The target was 5-formyltetrahydrofolate cyclo-ligase from Bacillaceae.

Target sequence: MIGMYKDTFRVLSKRILKHIPKQEKKQYAEEITTQLLLSEWWVRAEVIAITVAREIELDTMPIIEKAWKQDKTVVIPKCYPDEDNTMRFYQFTNKNELENVFLDLYEPKEDPKKLVSSQDIDLIIVPGLLFDYQGYRIGYGGGYYDRFLTSYNQDKISIAMELQLVKHVPHEVFDLPVDAVITEKNIYKNPDI

Starting nanobody, numbered sequentially along the chain: QVQLQESGGGLVQAGSSLRLACAATGSTFRINYMGWYRQAPGKQRGMVAIINVEGVTLYADSVKGRFTISRDNAKNTVYLQMNSLKPEDTATYYCHAKRWLRRPFIIRLTDYWGQGTQVTVSS

Here is the predicted structure of the unmutated complex.
Amino acid sequence: MIGMYKDTFRVLSKRILKHIPKQEKKQYAEEITTQLLLSEWWVRAEVIAITVAREIELDTMPIIEKAWKQDKTVVIPKCYPDEDNTMRFYQFTNKNELENVFLDLYEPKEDPKKLVSSQDIDLIIVPGLLFDYQGYRIGYGGGYYDRFLTSYNQDKISIAMELQLVKHVPHEVFDLPVDAVITEKNIYKNPDI
Amino acid sequence: QVQLQESGGGLVQAGSSLRLACAATGSTFRINYMGWYRQAPGKQRGMVAIINVEGVTLYADSVKGRFTISRDNAKNTVYLQMNSLKPEDTATYYCHAKRWLRRPFIIRLTDYWGQGTQVTVSS
């Protein structure tokens, strides 16, 4: 039952995201990036976990490039479906380290020397299609972040456009919310933290 | 309501300096950050420099090292010191303020814009 509602939200959110004019999306991304880069989460973090955004998502390369210019360490995820949908994070220092896994999805080439433990990540920026005011989200459906976050105890936030916020996201007991969601209009903080 | 008043624009030669000021008046409580955007004819408005109440700054790459933003919190005024001006710096410069309205579990973000001040840099 909850899975059916989540799938409906995924279809609707992807449709909405695909139809946002590119110039509006770019403007929202710039405003949200400004909020993030001026936040205490960002200022105090030395190791940042973030995704390389897919086409329908807010672009994250400008954030990654700023992190590099500030001498912060950037780590990006690789998903392991054959290992119980786990993720590992690898240092990301230049675009040559990416491989195209599926359509517009990029992941790091596997390099054991670049592997970073979850305990060494200061701030994780968690992706999603929709978010609620409590920090729950609808992702792409693999549960990768909910699984990873069970052992992650540092700062976790999301960036989103305001149009990606809803009153309530259906969630299971094992789904984990982020600490805050930054939009172009608001910063929503999880009331249970 | 917040009202923003820019001053200090003008016509100068390349290599010159200018100092812009932006004073905020009205309901200035909880202005969290202020800064400058600029827009040249036919181009989109772009961020130049921003400073928050704690002094954290952000600069566009094109002005880093040449421009310095500063803030006088007592006067609710920000200043942009623009050194080594180039013709490509020619634009209308807009003051911007972001007000934070803190409520339990939400921070509402409200934007305020000035009317703009022209900066023209001749070669």

All structures and effects on binding were computed from modelled interfaces, and none was measured.

The first step changed the binder's tyrosine 33 to phenylalanine in CDR1, where the tyrosine lay against target Thr34, Gln35 and Leu38 and hydrogen-bonded to Gln35. Predicted binding was essentially unchanged, and the starting sequence remained the working design. Phe33 kept only the Leu38 contact, while binder Ile50 reached Leu38 and binder Lys98 reached Gln35, perhaps offsetting the lost bond.

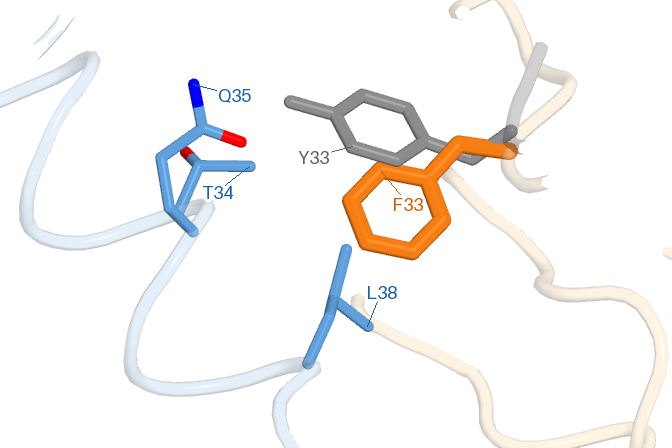
Tyrosine 33 to phenylalanine beside target Thr34, Gln35 and Leu38, with the old side chain gray, the new one orange and target residues blue. These views use one predicted model apiece and draw its polar contacts as dashes; the discussion ignores those that don't recur across predictions.

In CDR2, the binder's valine 56, which rested on target Leu38 and Val43, was changed to tyrosine. The variant underperformed severely in silico and was discarded. It could not be placed reliably on the target, possibly because the ring was too large for this hydrophobic patch.

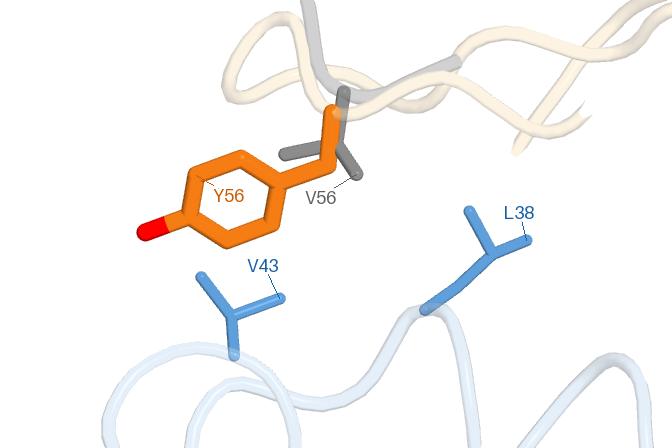
Valine 56 to tyrosine, with target Leu38 and Val43.

The next step paired tyrosine 59 to phenylalanine in CDR2 with leucine 109 to histidine in CDR3. Binder Tyr59 made a backbone hydrogen bond to target Lys66, while Leu109 contacted target Gln35, Lys185, Asn186 and Ile187 and shared a backbone bond with Lys185. The modelled interface deteriorated sharply, and neither replacement was kept. No dependable pose emerged. A polar ring at the closely surrounded position 109 was a plausible cause, although this step could not separate the two replacements.

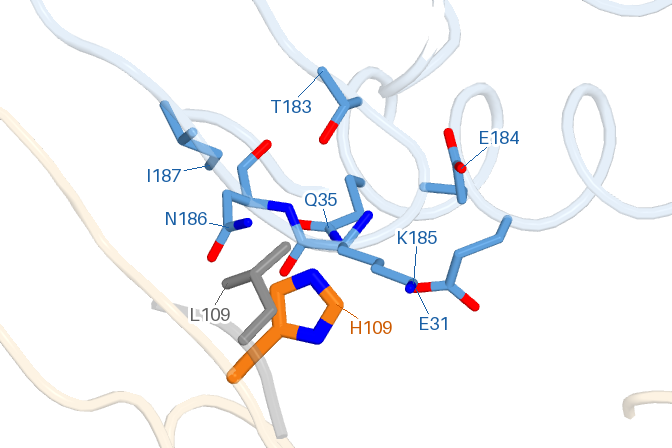
Leucine 109 to histidine, with target residues including Gln35, Lys185, Asn186 and Ile187.

Valine 56 to proline was then combined with isoleucine 106 to leucine. The valine touched target Leu38 and Val43, and the CDR3 isoleucine lay against target Asn186 and Tyr188. Predicted binding was much weaker, so the pair was dropped. The binding geometry became uncertain: proline may have distorted CDR2, or leucine's different branching may have fitted poorly.

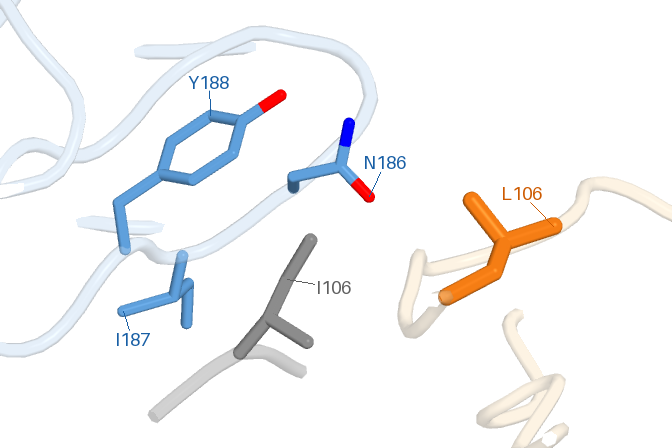
Isoleucine 106 to leucine, laid onto the earlier design's pose, with target Asn186, Ile187 and Tyr188.

Another replacement at the binder's contact with target Leu38 and Val43 took valine 56 to threonine. The modelled interaction held roughly steady, and valine stayed. Threonine only grazed those two residues, while binder Asp61 gained packing against target Lys69. Its valine-like size and shape probably explained why it was tolerated.

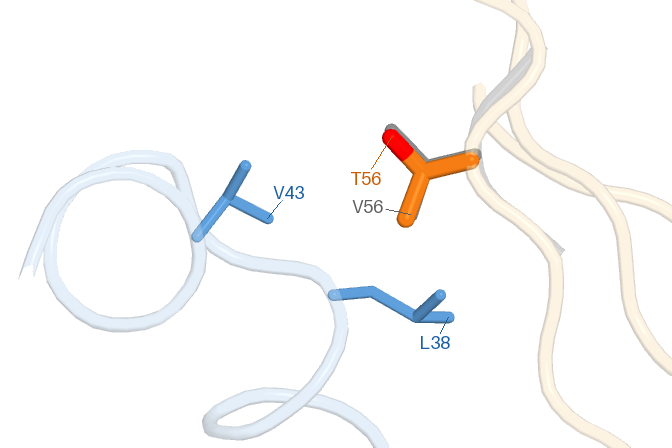
Valine 56 to threonine, with target Leu38 and Val43.

In CDR3, phenylalanine 105 was changed to leucine. The original residue paired its backbone with that of target Lys189 and rested on target Pro191. This variant underperformed in silico and was set aside. Its pose was unresolved, but aromatic rings often stack well on proline, and leucine may have been a poorer partner.

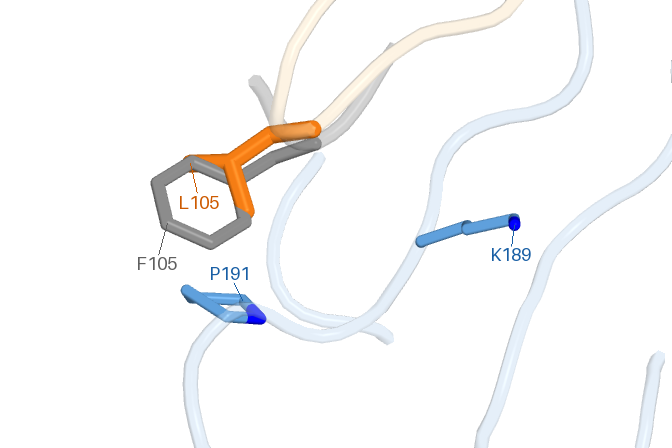
Phenylalanine 105 to leucine, with target Lys189 and Pro191.

The following step took tyrosine 33 to asparagine, removing the binder's ring from beside target Thr34, Gln35 and Leu38. The modelled interface improved greatly, and the variant became the working design. Asn33 gave up the packing but preserved the hydrogen bond to Gln35. Binder Ile50 settled against target Leu38 and Asp61 against target Lys69, while binder Trp100 left target Ile187. Since phenylalanine had also brought in Ile50 without benefit, the likely advantage was a compact side chain that could still bond to the glutamine amide.

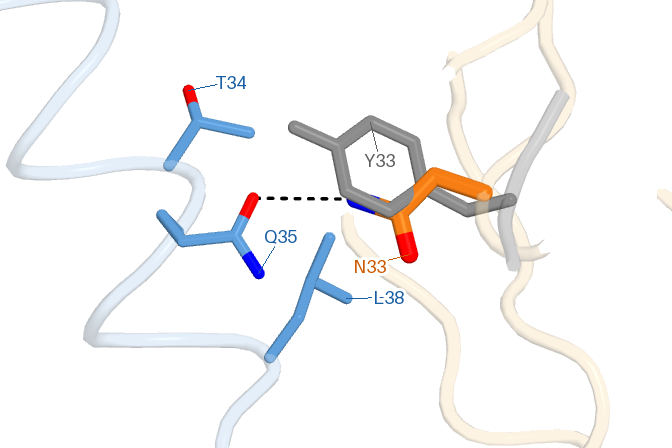
Tyrosine 33 to asparagine, with target Thr34, Gln35 and Leu38.

On this background, tyrosine 59 to phenylalanine was tested alone, at the binder's backbone bond to target Lys66. Predicted binding hardly moved, and tyrosine was retained. The bond persisted, as expected for one that did not use the hydroxyl. This pointed to His109 as the likelier problem in the earlier pair.

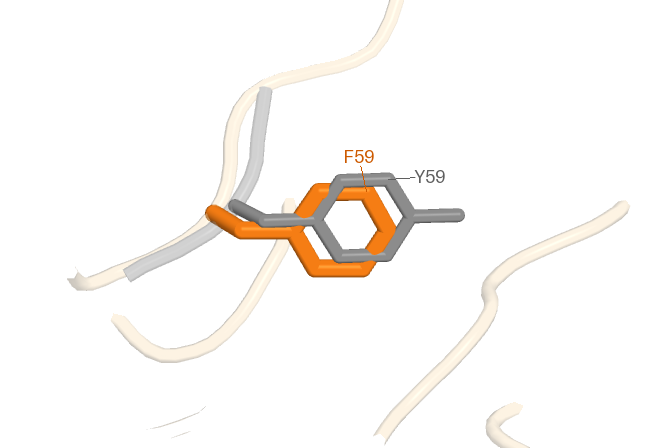
Tyrosine 59 to phenylalanine, with no target residue close enough to be drawn.

Phenylalanine 29 to serine in CDR1 came together with tryptophan 100 to phenylalanine in CDR3. Binder Phe29 had no persistent target contact, and Trp100 only brushed target Gln35. The pair outperformed the working design in silico, and both were carried forward. Ser29 also made no steady contact, whereas Phe100 packed against Gln35. The smaller ring may have fitted better, but an indirect contribution from serine could not be excluded.

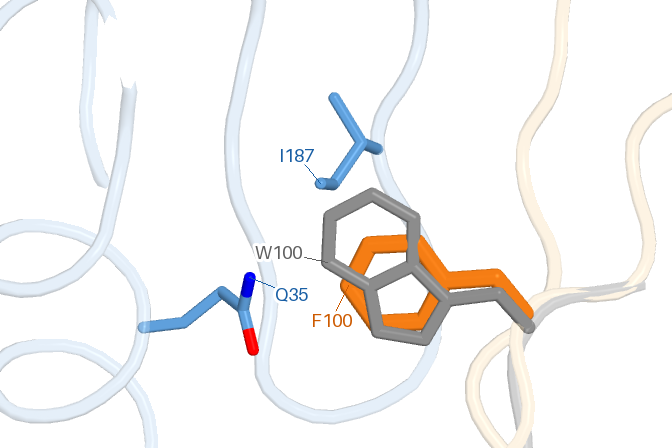
Tryptophan 100 to phenylalanine, with target Gln35 and Ile187.

Two CDR3 replacements followed, phenylalanine 100 to glycine and arginine 108 to histidine. The phenylalanine lay on target Gln35, and the arginine made marginal contact with target Lys185 and Asn186. The modelled interaction became far weaker, and both were rejected. His108 formed a hydrogen bond to Asn186, but Gly100 had no lasting contact and binder Val56 lost target Leu38. Lost packing or a looser loop may have outweighed the new bond, though neither replacement was isolated.

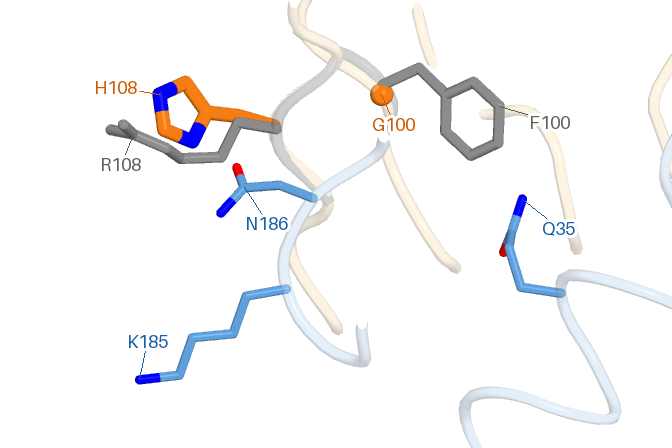
Arginine 108 to histidine and phenylalanine 100 to glycine, with target Gln35, Lys185 and Asn186.

Valine 56 to threonine was repeated in the updated binder, where valine still sat on target Leu38 and Val43. The variant performed about equally in silico and was not adopted. Threonine again touched both only lightly, suggesting that size mattered more here than strict hydrophobicity.

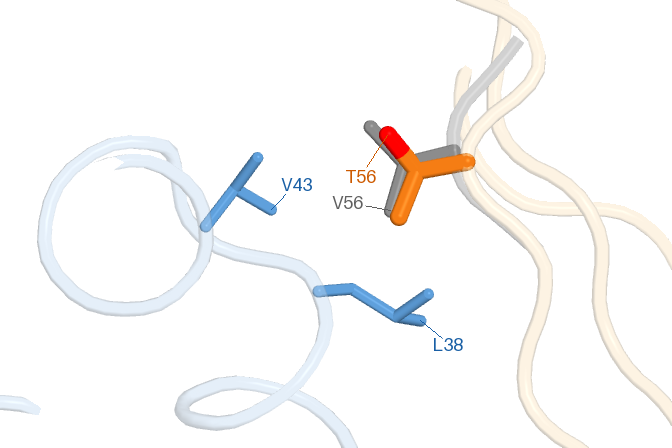
Valine 56 to threonine, beside target Leu38 and Val43.

Within CDR2, asparagine 52 to valine was joined by tyrosine 59 to aspartate. Binder Asn52 hydrogen-bonded to the backbone of target Leu38, and Tyr59 made its backbone bond to target Lys66. Predicted binding weakened, leaving the working design as it was. Asp59 kept the Lys66 bond, while Val52 exchanged hydrogen bonding for packing on Leu38. Binder Leu58 gained contact with Leu38 and Val56 lost it. The cost could have come from the missing Asn52 bond or from replacing the ring at 59 with a charge.

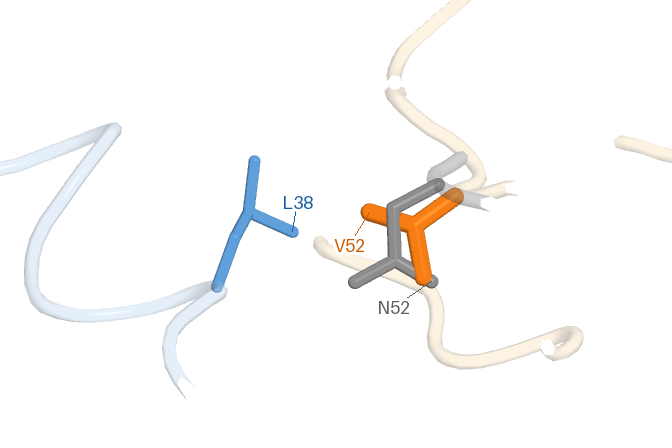
Asparagine 52 to valine, with target Leu38.

Phenylalanine 105 to leucine was also revisited, at the binder's contact with target Lys189 and Pro191. The modelled interface deteriorated again, and phenylalanine stayed. This time the pose was defined, and leucine retained both the Lys189 backbone bond and the Pro191 packing. The contacts alone did not explain the loss, although a preference for a flat ring against proline fitted both results.

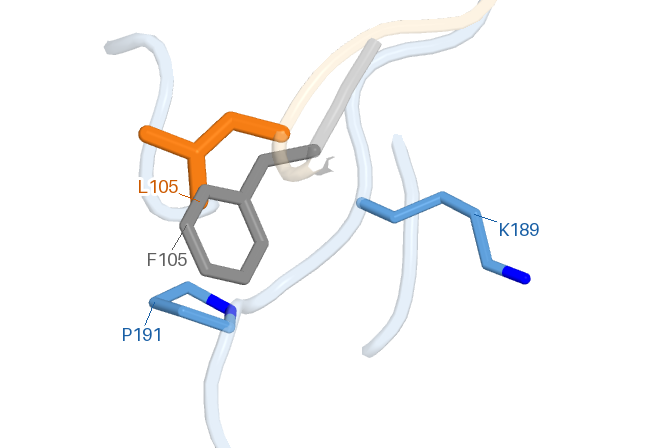
Phenylalanine 105 to leucine, beside target Lys189 and Pro191.

Further along CDR3, isoleucine 107 was changed to leucine. The isoleucine packed against target Ile187 and was hydrogen-bonded to it backbone to backbone. Predicted binding was much weaker, and the replacement was abandoned. Leucine made the same contacts, so these offered no explanation. Isoleucine's β-branching favors an extended backbone and may have supported pairing with the target strand.

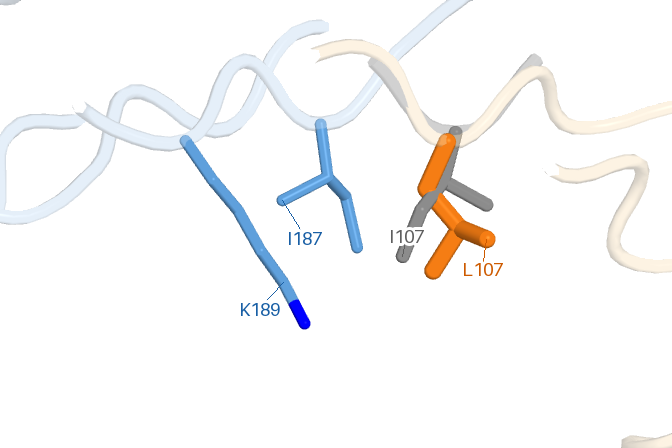
Isoleucine 107 to leucine, with target Ile187 and Lys189.

Leucine 58 to aspartate was next combined with isoleucine 107 to tryptophan. The CDR2 leucine touched target Thr34, Leu37 and Lys66, and the isoleucine lay paired with target Ile187. The variant fell far short of the working design in silico and was discarded. No reliable complex was obtained. Either a charge against a largely nonpolar patch or a bulky ring at the strand pairing could have been responsible.

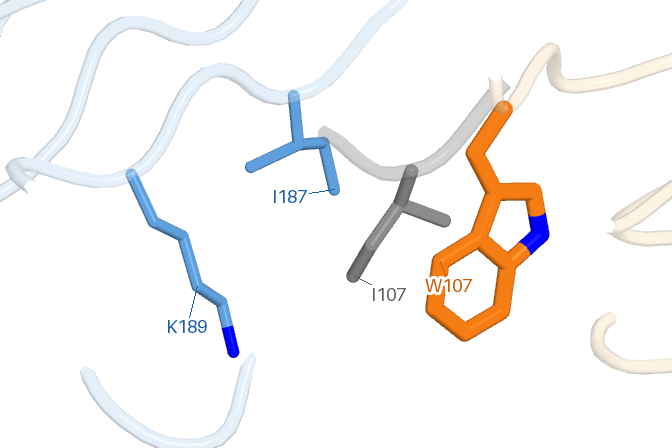
Isoleucine 107 to tryptophan, laid onto the earlier design's pose, with target Ile187 and Lys189.

Leucine 109 to isoleucine altered the binder residue that contacted target Lys185, Asn186 and Ile187 and bonded to the Lys185 backbone. The modelled interaction weakened greatly, so leucine was kept. Isoleucine preserved these contacts and added target Gln35, but binder Phe100 lost its own packing on Gln35. Together with the histidine variant, this suggested a site closely matched to leucine's shape.

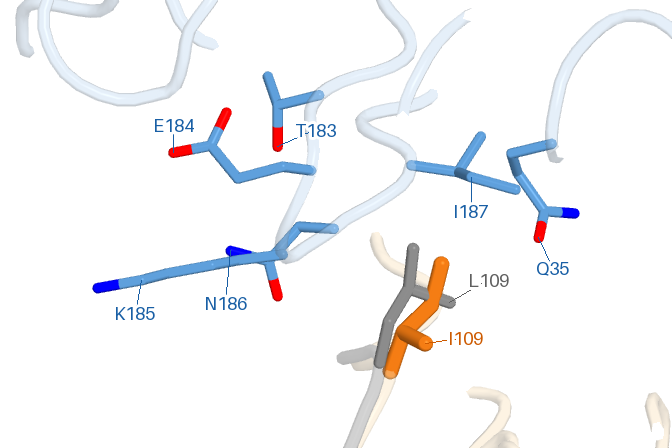
Leucine 109 to isoleucine, with target residues including Gln35, Lys185, Asn186 and Ile187.

Proline 104 to glycine changed a CDR3 residue with no steady target contact. Predicted binding was stronger, and the replacement entered the working design. Glycine made no steady contact either, so the gain was presumably indirect. Greater backbone freedom may have helped the following residues align with the target strand.

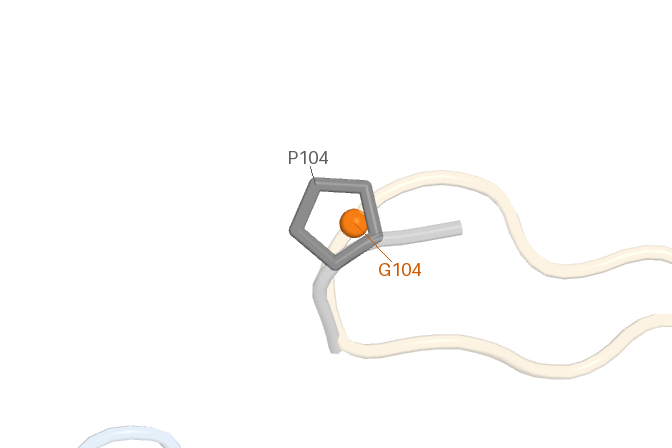
Proline 104 to glycine, with no target residue close enough to be drawn.

The best design overall carried phenylalanine 29 to serine, tyrosine 33 to asparagine, tryptophan 100 to phenylalanine and proline 104 to glycine. It far outperformed the starting nanobody in silico, and its interface was modelled with confidence.

Final sequence: QVQLQESGGGLVQAGSSLRLACAATGSTSRINNMGWYRQAPGKQRGMVAIINVEGVTLYADSVKGRFTISRDNAKNTVYLQMNSLKPEDTATYYCHAKRFLRRGFIIRLTDYWGQGTQVTVSS

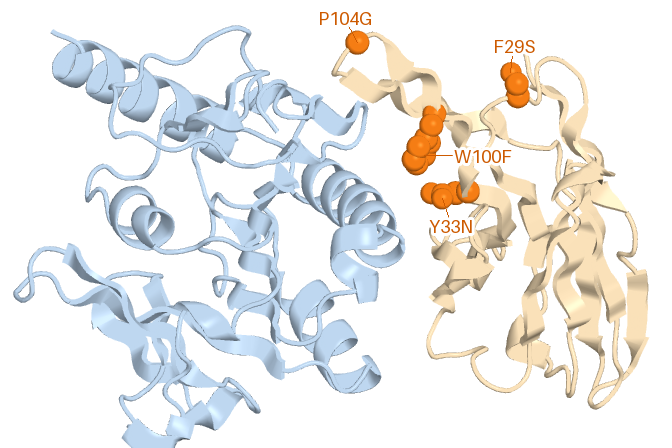
The whole final complex, with the target pale blue, the binder pale orange and side chains that differ from the start as orange spheres.

The predictions favored a binder that laid CDR3 along the target from Lys185 to Lys189, held by backbone bonds from Phe105, Ile107 and Leu109. Side-chain shape appeared critical there: an aromatic ring at 105 against target Pro191, isoleucine at 107 and leucine at 109. Binder Ile106 covered target Asn186 and Tyr188, and glycine was preferred to proline at 104.

On the target's helical surface, the models favored a small hydrogen-bonding residue at binder position 33 and a compact one at 56. The best design also placed Phe100 on target Gln35, Ile50 on Leu38 and Leu58 on Thr34 and Leu37. Its polar links ran from binder Asn52 to the Leu38 backbone, the Tyr59 backbone to Lys66, framework Gln44 to Gln23, and framework Asp61 to Lys66 and Lys69 through salt bridges.

The predictions argued against bulk at binder position 56 and, less conclusively because they came in pairs, against glycine at 100, valine at 52 and a charge at 58. Above all, they disfavored seemingly conservative hydrophobic replacements at 105, 107 and 109, which weakened predicted binding even when the same target residues stayed in contact.